A minibinder against an isochorismatase-like protein from Weissella

The target was a Weissella isochorismatase-like domain-containing protein: MWSADVLLVIDMQNGICRRGVADSLDLSNLMQRINTRVQSYHALDKPIIWIQHHDDDIRRHTFDWDFLPELMLNRTTDDIIEKNHPDSFYNTCLDARLQQVGAQHLEICGAQVEFCVDTTIKAAFDREYQLHMLPNMTTTWDNEYMNAKQTQKFYEKIWQNTFVSGLA

The starting minibinder had 87 residues: GEPDYAELARELLDSIAEQAEYAERVRDLVEERVFQYVMDDLEQAEGRLRRAFAAGGGGTISEFDYERALKDYEDAVELLAEALAAQ

Modelled complex:
Amino acid sequence: MWSADVLLVIDMQNGICRRGVADSLDLSNLMQRINTRVQSYHALDKPIIWIQHHDDDIRRHTFDWDFLPELMLNRTTDDIIEKNHPDSFYNTCLDARLQQVGAQHLEICGAQVEFCVDTTIKAAFDREYQLHMLPNMTTTWDNEYMNAKQTQKFYEKIWQNTFVSGLA
Amino acid sequence: GEPDYAELARELLDSIAEQAEYAERVRDLVEERVFQYVMDDLEQAEGRLRRAFAAGGGGTISEFDYERALKDYEDAVELLAEALAAQ
């Protein structure tokens, strides 16, 4: 049972991953895959950090801000860090918390591929953290140029070459 | 000199418990979803302190851990107060 030092779960929230009756890319299976990793980190007594995003559209203390209810968040053992920027490090205590637990290896998953996930990967890489991600551990929506699956694969290809291990 | 963050944290744990009891007493005066957010913030504050004490061998807490828990507690207090004022 392999794990990094910390599991970082980015923005897995109702207002980001759901739009009415529609789900972002492969959401149901993604939540099961994330929960499998969450259970592994709980069993190993290793830290999990959940990033919770808010802005003018996804406001604190609303349904859209809530984490997806299917996820196995444990508020007594897991850490939650709020952010208001695509970069999970920007004006947050994330770097301080990672240093406090002595983390060098981060496993990353979450939403959205081309926004907060990509930004946070690059910010963590610049801070010299060693990053790991299993395939298909992110979600997003169709955009003007690509469907969500194409976007996921495109970014996984970029990440695997320089930024992140585990994606081959 | 330096504040005794372990003593402040023990006092904060007492305040968290008192605020949770107060929230239960006034539950019927606010929307149920607001009540749940108040309790979530209090649970998070308590969890941060207990994990921090466990990590520190039971007797120490850093300013960093104390201040994070204090913020969660203060958010809960403010949220409940705002909801009661708006009723």
């Amino acid at each position: 049972m392999w794990s990094a030092d910390v599991l970082l779960v980015i923005d897995m929230q109702n207002g980001i991953c759901r739009r009415g009756v529609a789900d972002s890319l492969d959401l149901s299976n993604l939540m099961q895959r994330i929960n499998t990793r969450v259970q592994s980190y709980h069993a190993l007594d290793k830290p999990i950090i959940w990033i919770q995003h808010h802005d003018d559209d996804i406001r604190r203390h609303t349904f859209d801000w809530d984490f997806l209810p299917e996820l196995m968040l444990n508020r007594t053992t897991d850490d939650i860090i709020e952010k208001n920027h695509p970069d999970s490090f920007y004006n947050t205590c994330l770097d301080a918390r990672l240093q406090q637990v002595g983390a060098q290896h981060l496993e990353i998953c979450g939403a959205q591929v081309e926004f907060c996930v990509d930004t946070t990967i690059k910010a963590a890489f610049d801070r010299e953290y060693q990053l790991h991600m299993l395939p298909n551990m992110t979600t997003t929506w169709d955009n003007e140029y690509m469907n969500a699956k194409q976007t996921q694969k495109f970014y996984e290809k970029i990440w695997q070459n320089t930024f992140v291990s585990g994606l081959a | 000199g330096e504040p005794d963050y372990a003593e402040l944290a023990r006092e904060l744990l007492d305040s968290i418990a008192e605020q949770a009891e107060y929230a239960e007493r006034v539950r019927d005066l606010v929307e149920e979803r607001v009540f749940q957010y108040v309790m979530d913030d209090l649970e998070q504050a308590e969890g941060r302190l207990r994990r921090a004490f466990a990590a520190g061998g039971g007797g120490t807490i850093s300013e960093f851990d104390y201040e994070r828990a204090l913020k969660d507690y203060e958010d809960a207090v403010e949220l409940l107060a705002e909801a009661l004022a708006a009723q």

The site ran from a target loop bearing R60 and H61, past D66 and the stretch from R75 to E82, to a helix presenting C93, A96, R97 and Q100. The binder met this largely polar surface with its second and third helices. All structures and changes in binding described here were computed, not measured.

After E43Q, Q44R, R51H and L79F, the first design showed a large predicted loss in affinity. In the parent sequence, R51 on helix 2 had hydrogen-bonded to the backbone of target T76 and D78, and binder Q44 to target R75. The variant could not be placed reliably, so its contacts were unknown.

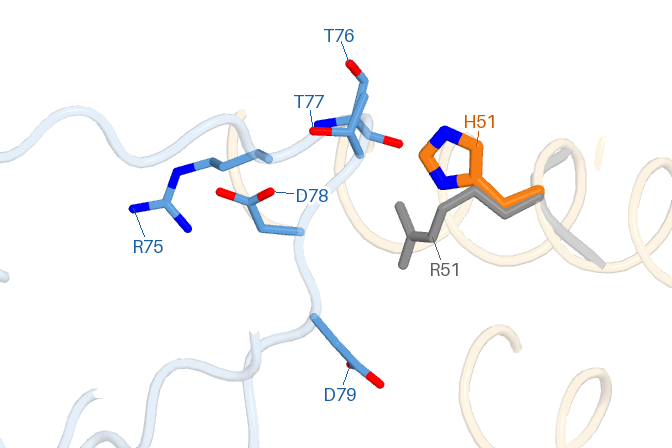
R51H overlaid on the parent pose near target R75 to D79, with the old side chain gray, the new one orange and target residues blue. In every panel, a dashed line is a polar contact in that particular model; the text goes by what most predictions agree on, which may be fewer bonds.

Relative to the parent sequence, Y37E with E43W made a far poorer binder in prediction. Y37 on helix 2 had lain against target H61, T62, W65 and D66. No dependable pose emerged, but glutamate plausibly sacrificed that packing and brought negative charge near target D66.

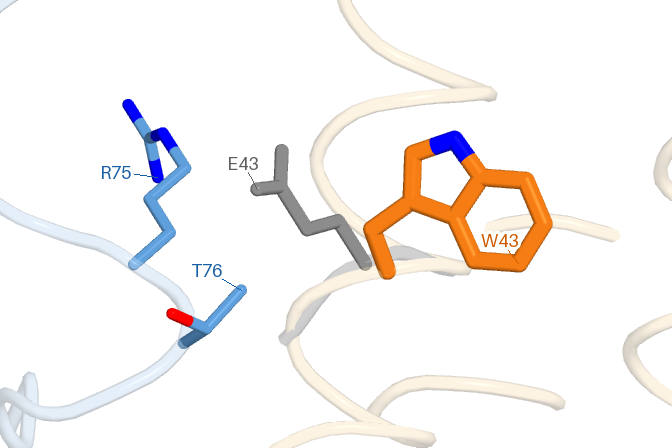
E43W overlaid on the parent pose beside target R75 and T76.

When given G47M, D65E, D75N and L79Y, the binder was expected to bind much less strongly. Its helix 3 residue D75 had formed a salt bridge with target R60, which neutral asparagine cannot do. With four substitutions and an uncertain pose, the cause remained open.

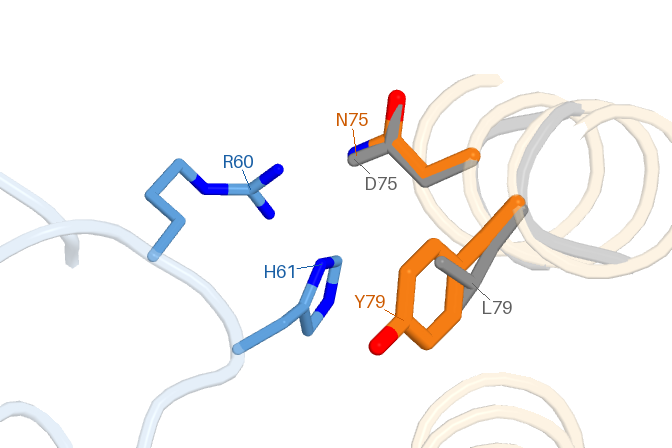
D75N and L79Y overlaid on the parent pose near target R60 and H61.

Predicted binding after D41E, E43I, F64L and R68M improved. On helix 2, the longer E41 gained a salt bridge to target R60 and a hydrogen bond to H61, which aspartate had only grazed, while binder I43 made less contact than glutamate had. On helix 3, L64 kept its packing against target A96, R97 and Q100. Binder M68 stayed against target C93, giving up arginine's bonds to D79 and I80 but removing a positive charge near R97. The new salt bridge and reduced repulsion may both have helped, though neither was isolated. All four substitutions were carried forward.

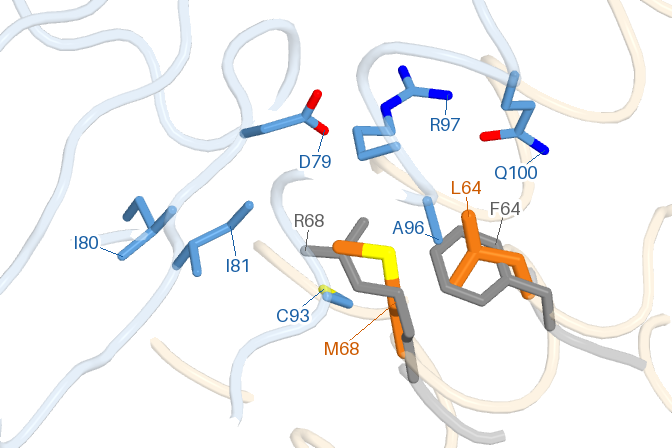
F64L and R68M among target D79, I80, C93, A96, R97 and Q100.

The V34T, A52G and T60E variant was predicted to bind more tightly than its parent. None of these positions touched the target steadily, before or after. Elsewhere, binder R48 and R51 regained backbone hydrogen bonds to target I80 and D78, but the contacts offered no direct explanation. This design became the parent sequence.

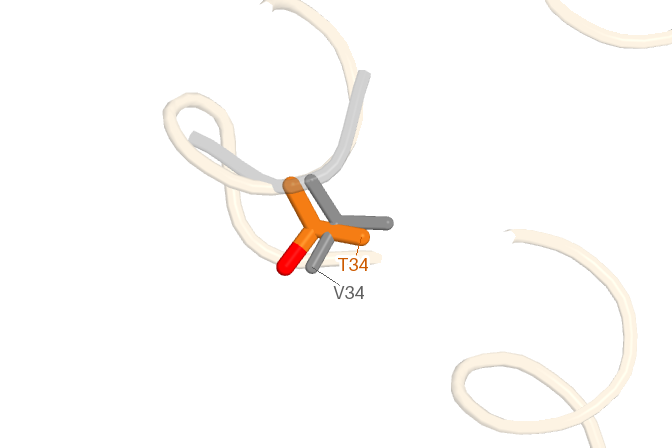
V34T, with no target residue close enough to be drawn.

Applied to this parent, I43M and D65E were predicted to be strongly detrimental. Methionine packed more fully on target R75 and T76, and glutamate preserved aspartate's salt bridge to target R97 and hydrogen bond to Q100. Binder L64 lost its packing on target R97, but the contacts hardly explained so large a decline.

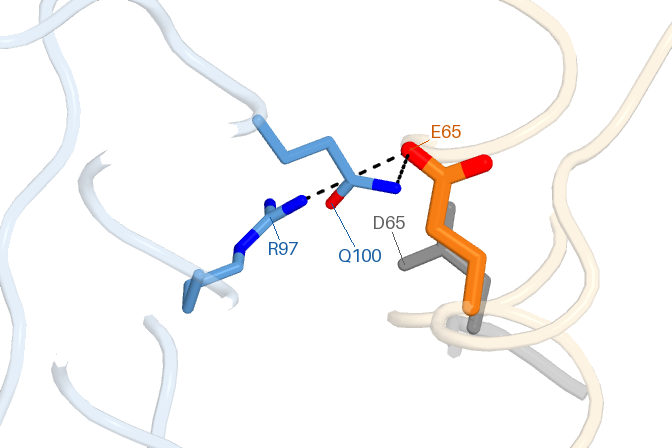
D65E beside target R97 and Q100.

After D65S and L79P, modelled affinity fell far below the parent's. Serine kept the hydrogen bond to target Q100 but lost the salt bridge to R97, and proline only brushed target H61, where leucine had packed. Lacking a backbone amide hydrogen, proline may also have disturbed helix 3.

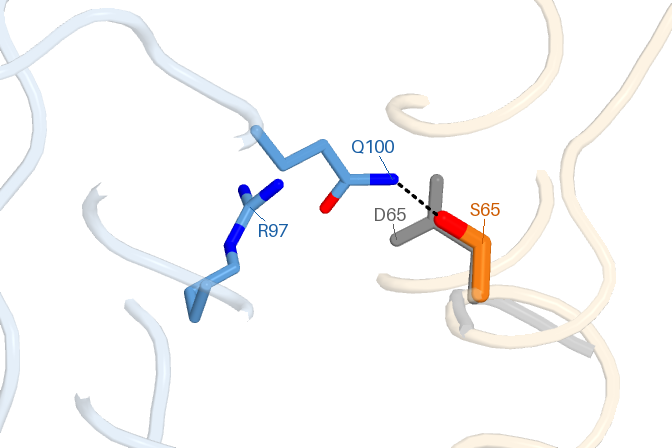
D65S beside target R97 and Q100.

Compared with the parent, Y37F, S62L and D75E gave a much poorer predicted binder. Phenylalanine retained the ring packing but had no hydroxyl to bond with target D66 and the T62 backbone. In a binder loop, L62 replaced serine's hydrogen bond to target Q100 with packing, while binder E75 still paired with target R60. The lost hydrogen bonds were a plausible cause.

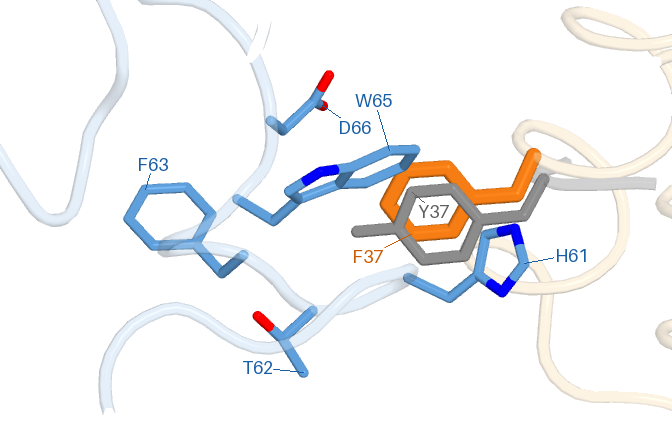
Y37F against target H61, T62, F63, W65 and D66.

With R33H, Y37F, R48E and R51L, the binder was expected to hold the target far less strongly. Binder R48 and R51 had both paired with target D79 and bonded to nearby backbone. No credible pose was found, although an acid and a hydrocarbon seemed ill suited to replace two arginines beside an aspartate.

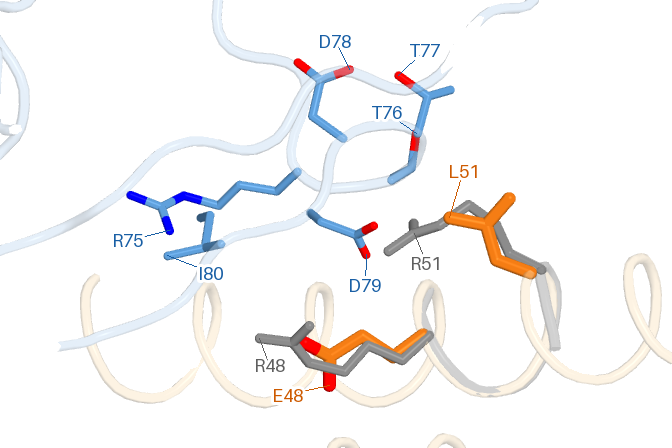
R51L and R48E overlaid on the parent pose along target R75 to I80.

Computed binding after Q44R and L64I was greatly reduced. Arginine gained a salt bridge to target E82, but lost glutamine's contacts with target R75 and approached the like-charged R60. Isoleucine, branched closer to the backbone, scarcely reached the target helix on which leucine had rested. Either change could have been responsible.

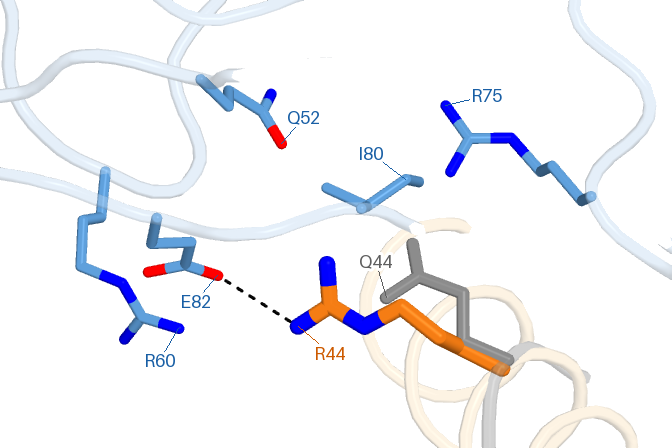
Q44R among target R60, R75, I80 and E82.

The R51Y and M68Y variant bound much less tightly than the parent in the model. Binder Y68 added a hydrogen bond to the backbone of target C93. Binder Y51 packed on target R97 but abandoned arginine's network with T76 through D79, a loss that probably outweighed the new contacts.

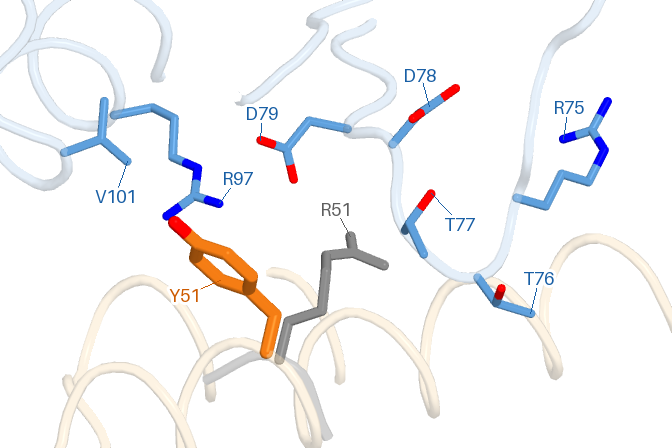
R51Y near target R75 to D79, R97 and V101.

Together, G47T and R51Q were predicted to be very damaging. Threonine reached target T76 and the R75 backbone, but glutamine offered only a backbone hydrogen bond to target T77, with no charge for D79. Binder Q44 also lost its hold on target R75. The result again suggested that arginine's reach and charge mattered.

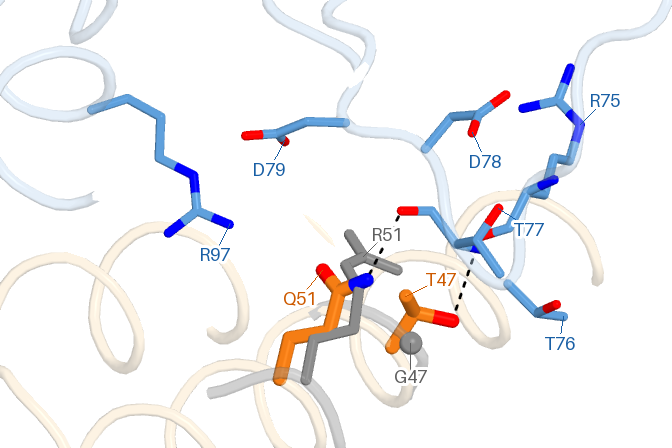
R51Q and G47T near target R75 to D79 and R97.

After E41M, R51M and D65Y, the design showed a steep loss in predicted affinity. The replaced residues had formed salt bridges with target R60, D79 and R97, respectively. Removing these pairings probably weakened recognition across the site, though no trustworthy pose was available to confirm it.

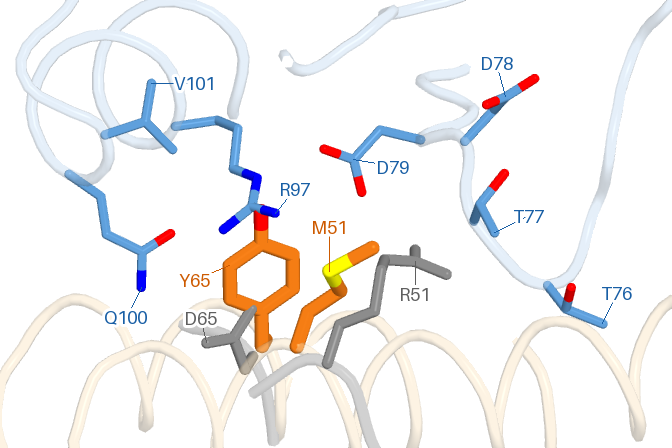
R51M and D65Y overlaid on the parent pose near target T76 to D79, R97 and Q100.

Relative to the parent sequence, Q19L and R48H made a better predicted binder. Position 19, on helix 1, had no steady target contact in either form. H48, on helix 2, surrendered arginine's bonds to target D79 and I80 and merely skimmed the surface. Meanwhile binder M68 gained packing on target R97, and binder K71 a salt bridge to target E82. The smaller histidine may have let helix 3 settle more favorably, but its effect was not separated from that of Q19L. Both entered the parent sequence.

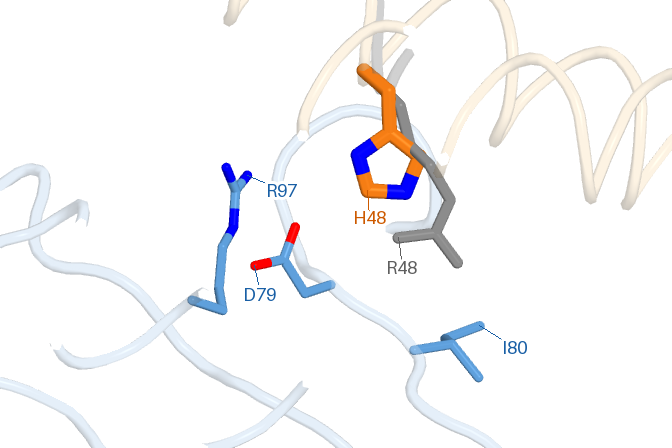
R48H beside target D79, I80 and R97.

When this new parent received Q44R and L64I, it was expected to bind far less strongly. Arginine again paired with target E82, but now set its charge near target R75, glutamine's former partner. Isoleucine lost leucine's contact with target R97. The pair thus fared badly in both backgrounds.

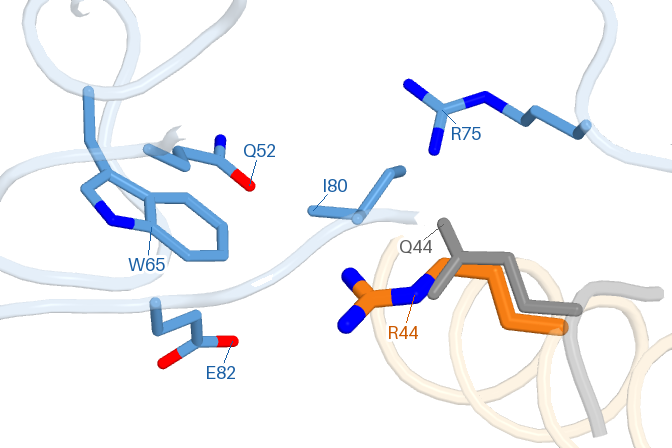
Q44R among target W65, R75, I80 and E82.

Modelled binding after L64I and M68R dropped sharply. The restored arginine recovered its bonds to target D79 and I80, along with its proximity to the positive R97. Isoleucine packed only on target A96, and binder K71 lost its bridge to target E82. Good nonpolar coverage of the target helix appeared to be worth more than the recovered bonds.

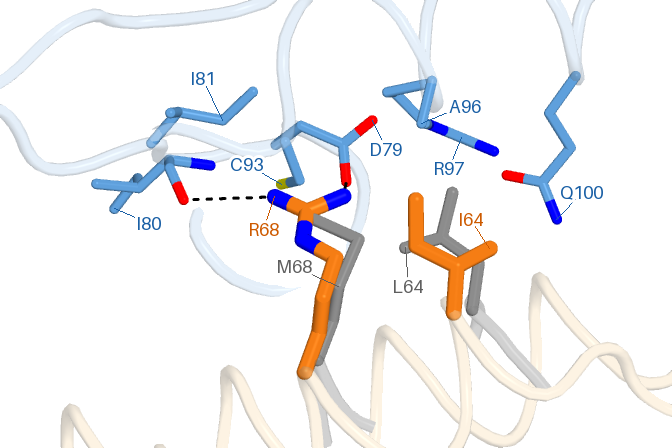
M68R and L64I among target D79, I80, C93, A96, R97 and Q100.

The I43V, Q44R and D65N variant was predicted to bind far less tightly than the parent. Valine still packed on target R75, whereas arginine again left that residue for target E82. Asparagine kept the hydrogen bond to target Q100 without the salt bridge to R97, and binder L64 lost its packing on both. The damage may have been shared between the two helices.

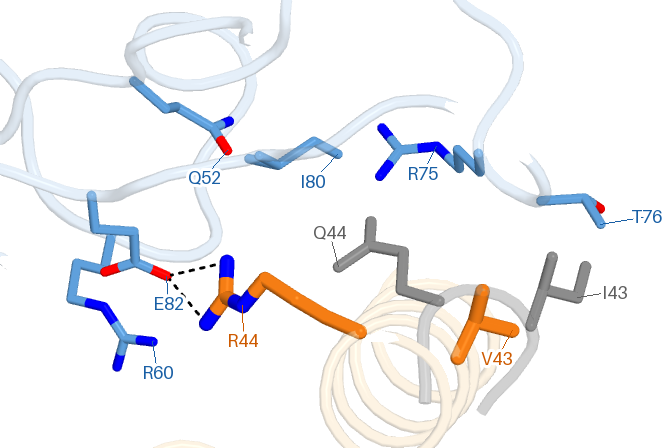
Q44R and I43V near target R60, R75, T76, I80 and E82.

Applied to the same parent, D65Q and D75N were predicted to be highly unfavorable. Glutamine reduced the salt bridge with target R97 to a hydrogen bond, and asparagine lost target R60 altogether. Neutral amides apparently could not stand in for this pair of acids.

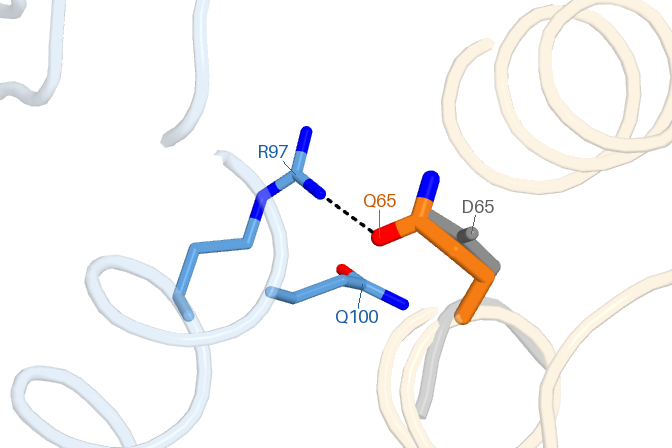
D65Q beside target R97 and Q100.

The best design overall combined Q19L, V34T, D41E, E43I, R48H, A52G, T60E, F64L and R68M. Its interface was modelled with confidence, and it was predicted to bind far better than the starting design.

Its sequence was: GEPDYAELARELLDSIAELAEYAERVRDLVEERTFQYVMDELIQAEGHLRRGFAAGGGGEISELDYEMALKDYEDAVELLAEALAAQ

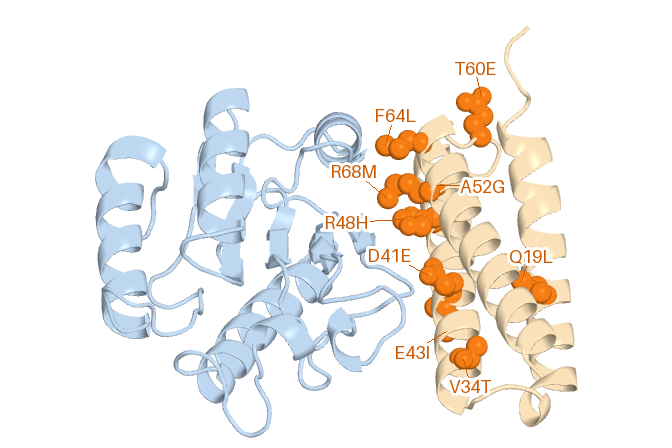
The final complex, with the target pale blue, the binder pale orange and side chains that differ from the start as orange spheres.

The predictions favored a binder that met the target's arginines with acids: E41 and D75 for target R60, D40 for target R75, and D65 for target R97. On binder helix 2, they favored tyrosine at 37 for both packing and hydrogen bonding, neutral glutamine at 44 beside target R75, and arginine at 51 to grip the target's T76 to D79 loop. On helix 3, they favored nonpolar leucine at 64 and methionine at 68 against the target helix from C93 to Q100.

Because substitutions always came in groups, these preferences remained inferences. Designs fared poorly in prediction whenever they replaced binder Y37, R51, D65, D75 or L79, even with a similar residue, or introduced arginine at 44 or isoleucine at 64. An added salt bridge was no assurance of better predicted binding, particularly where it also placed a positive side chain beside one of the target's arginines.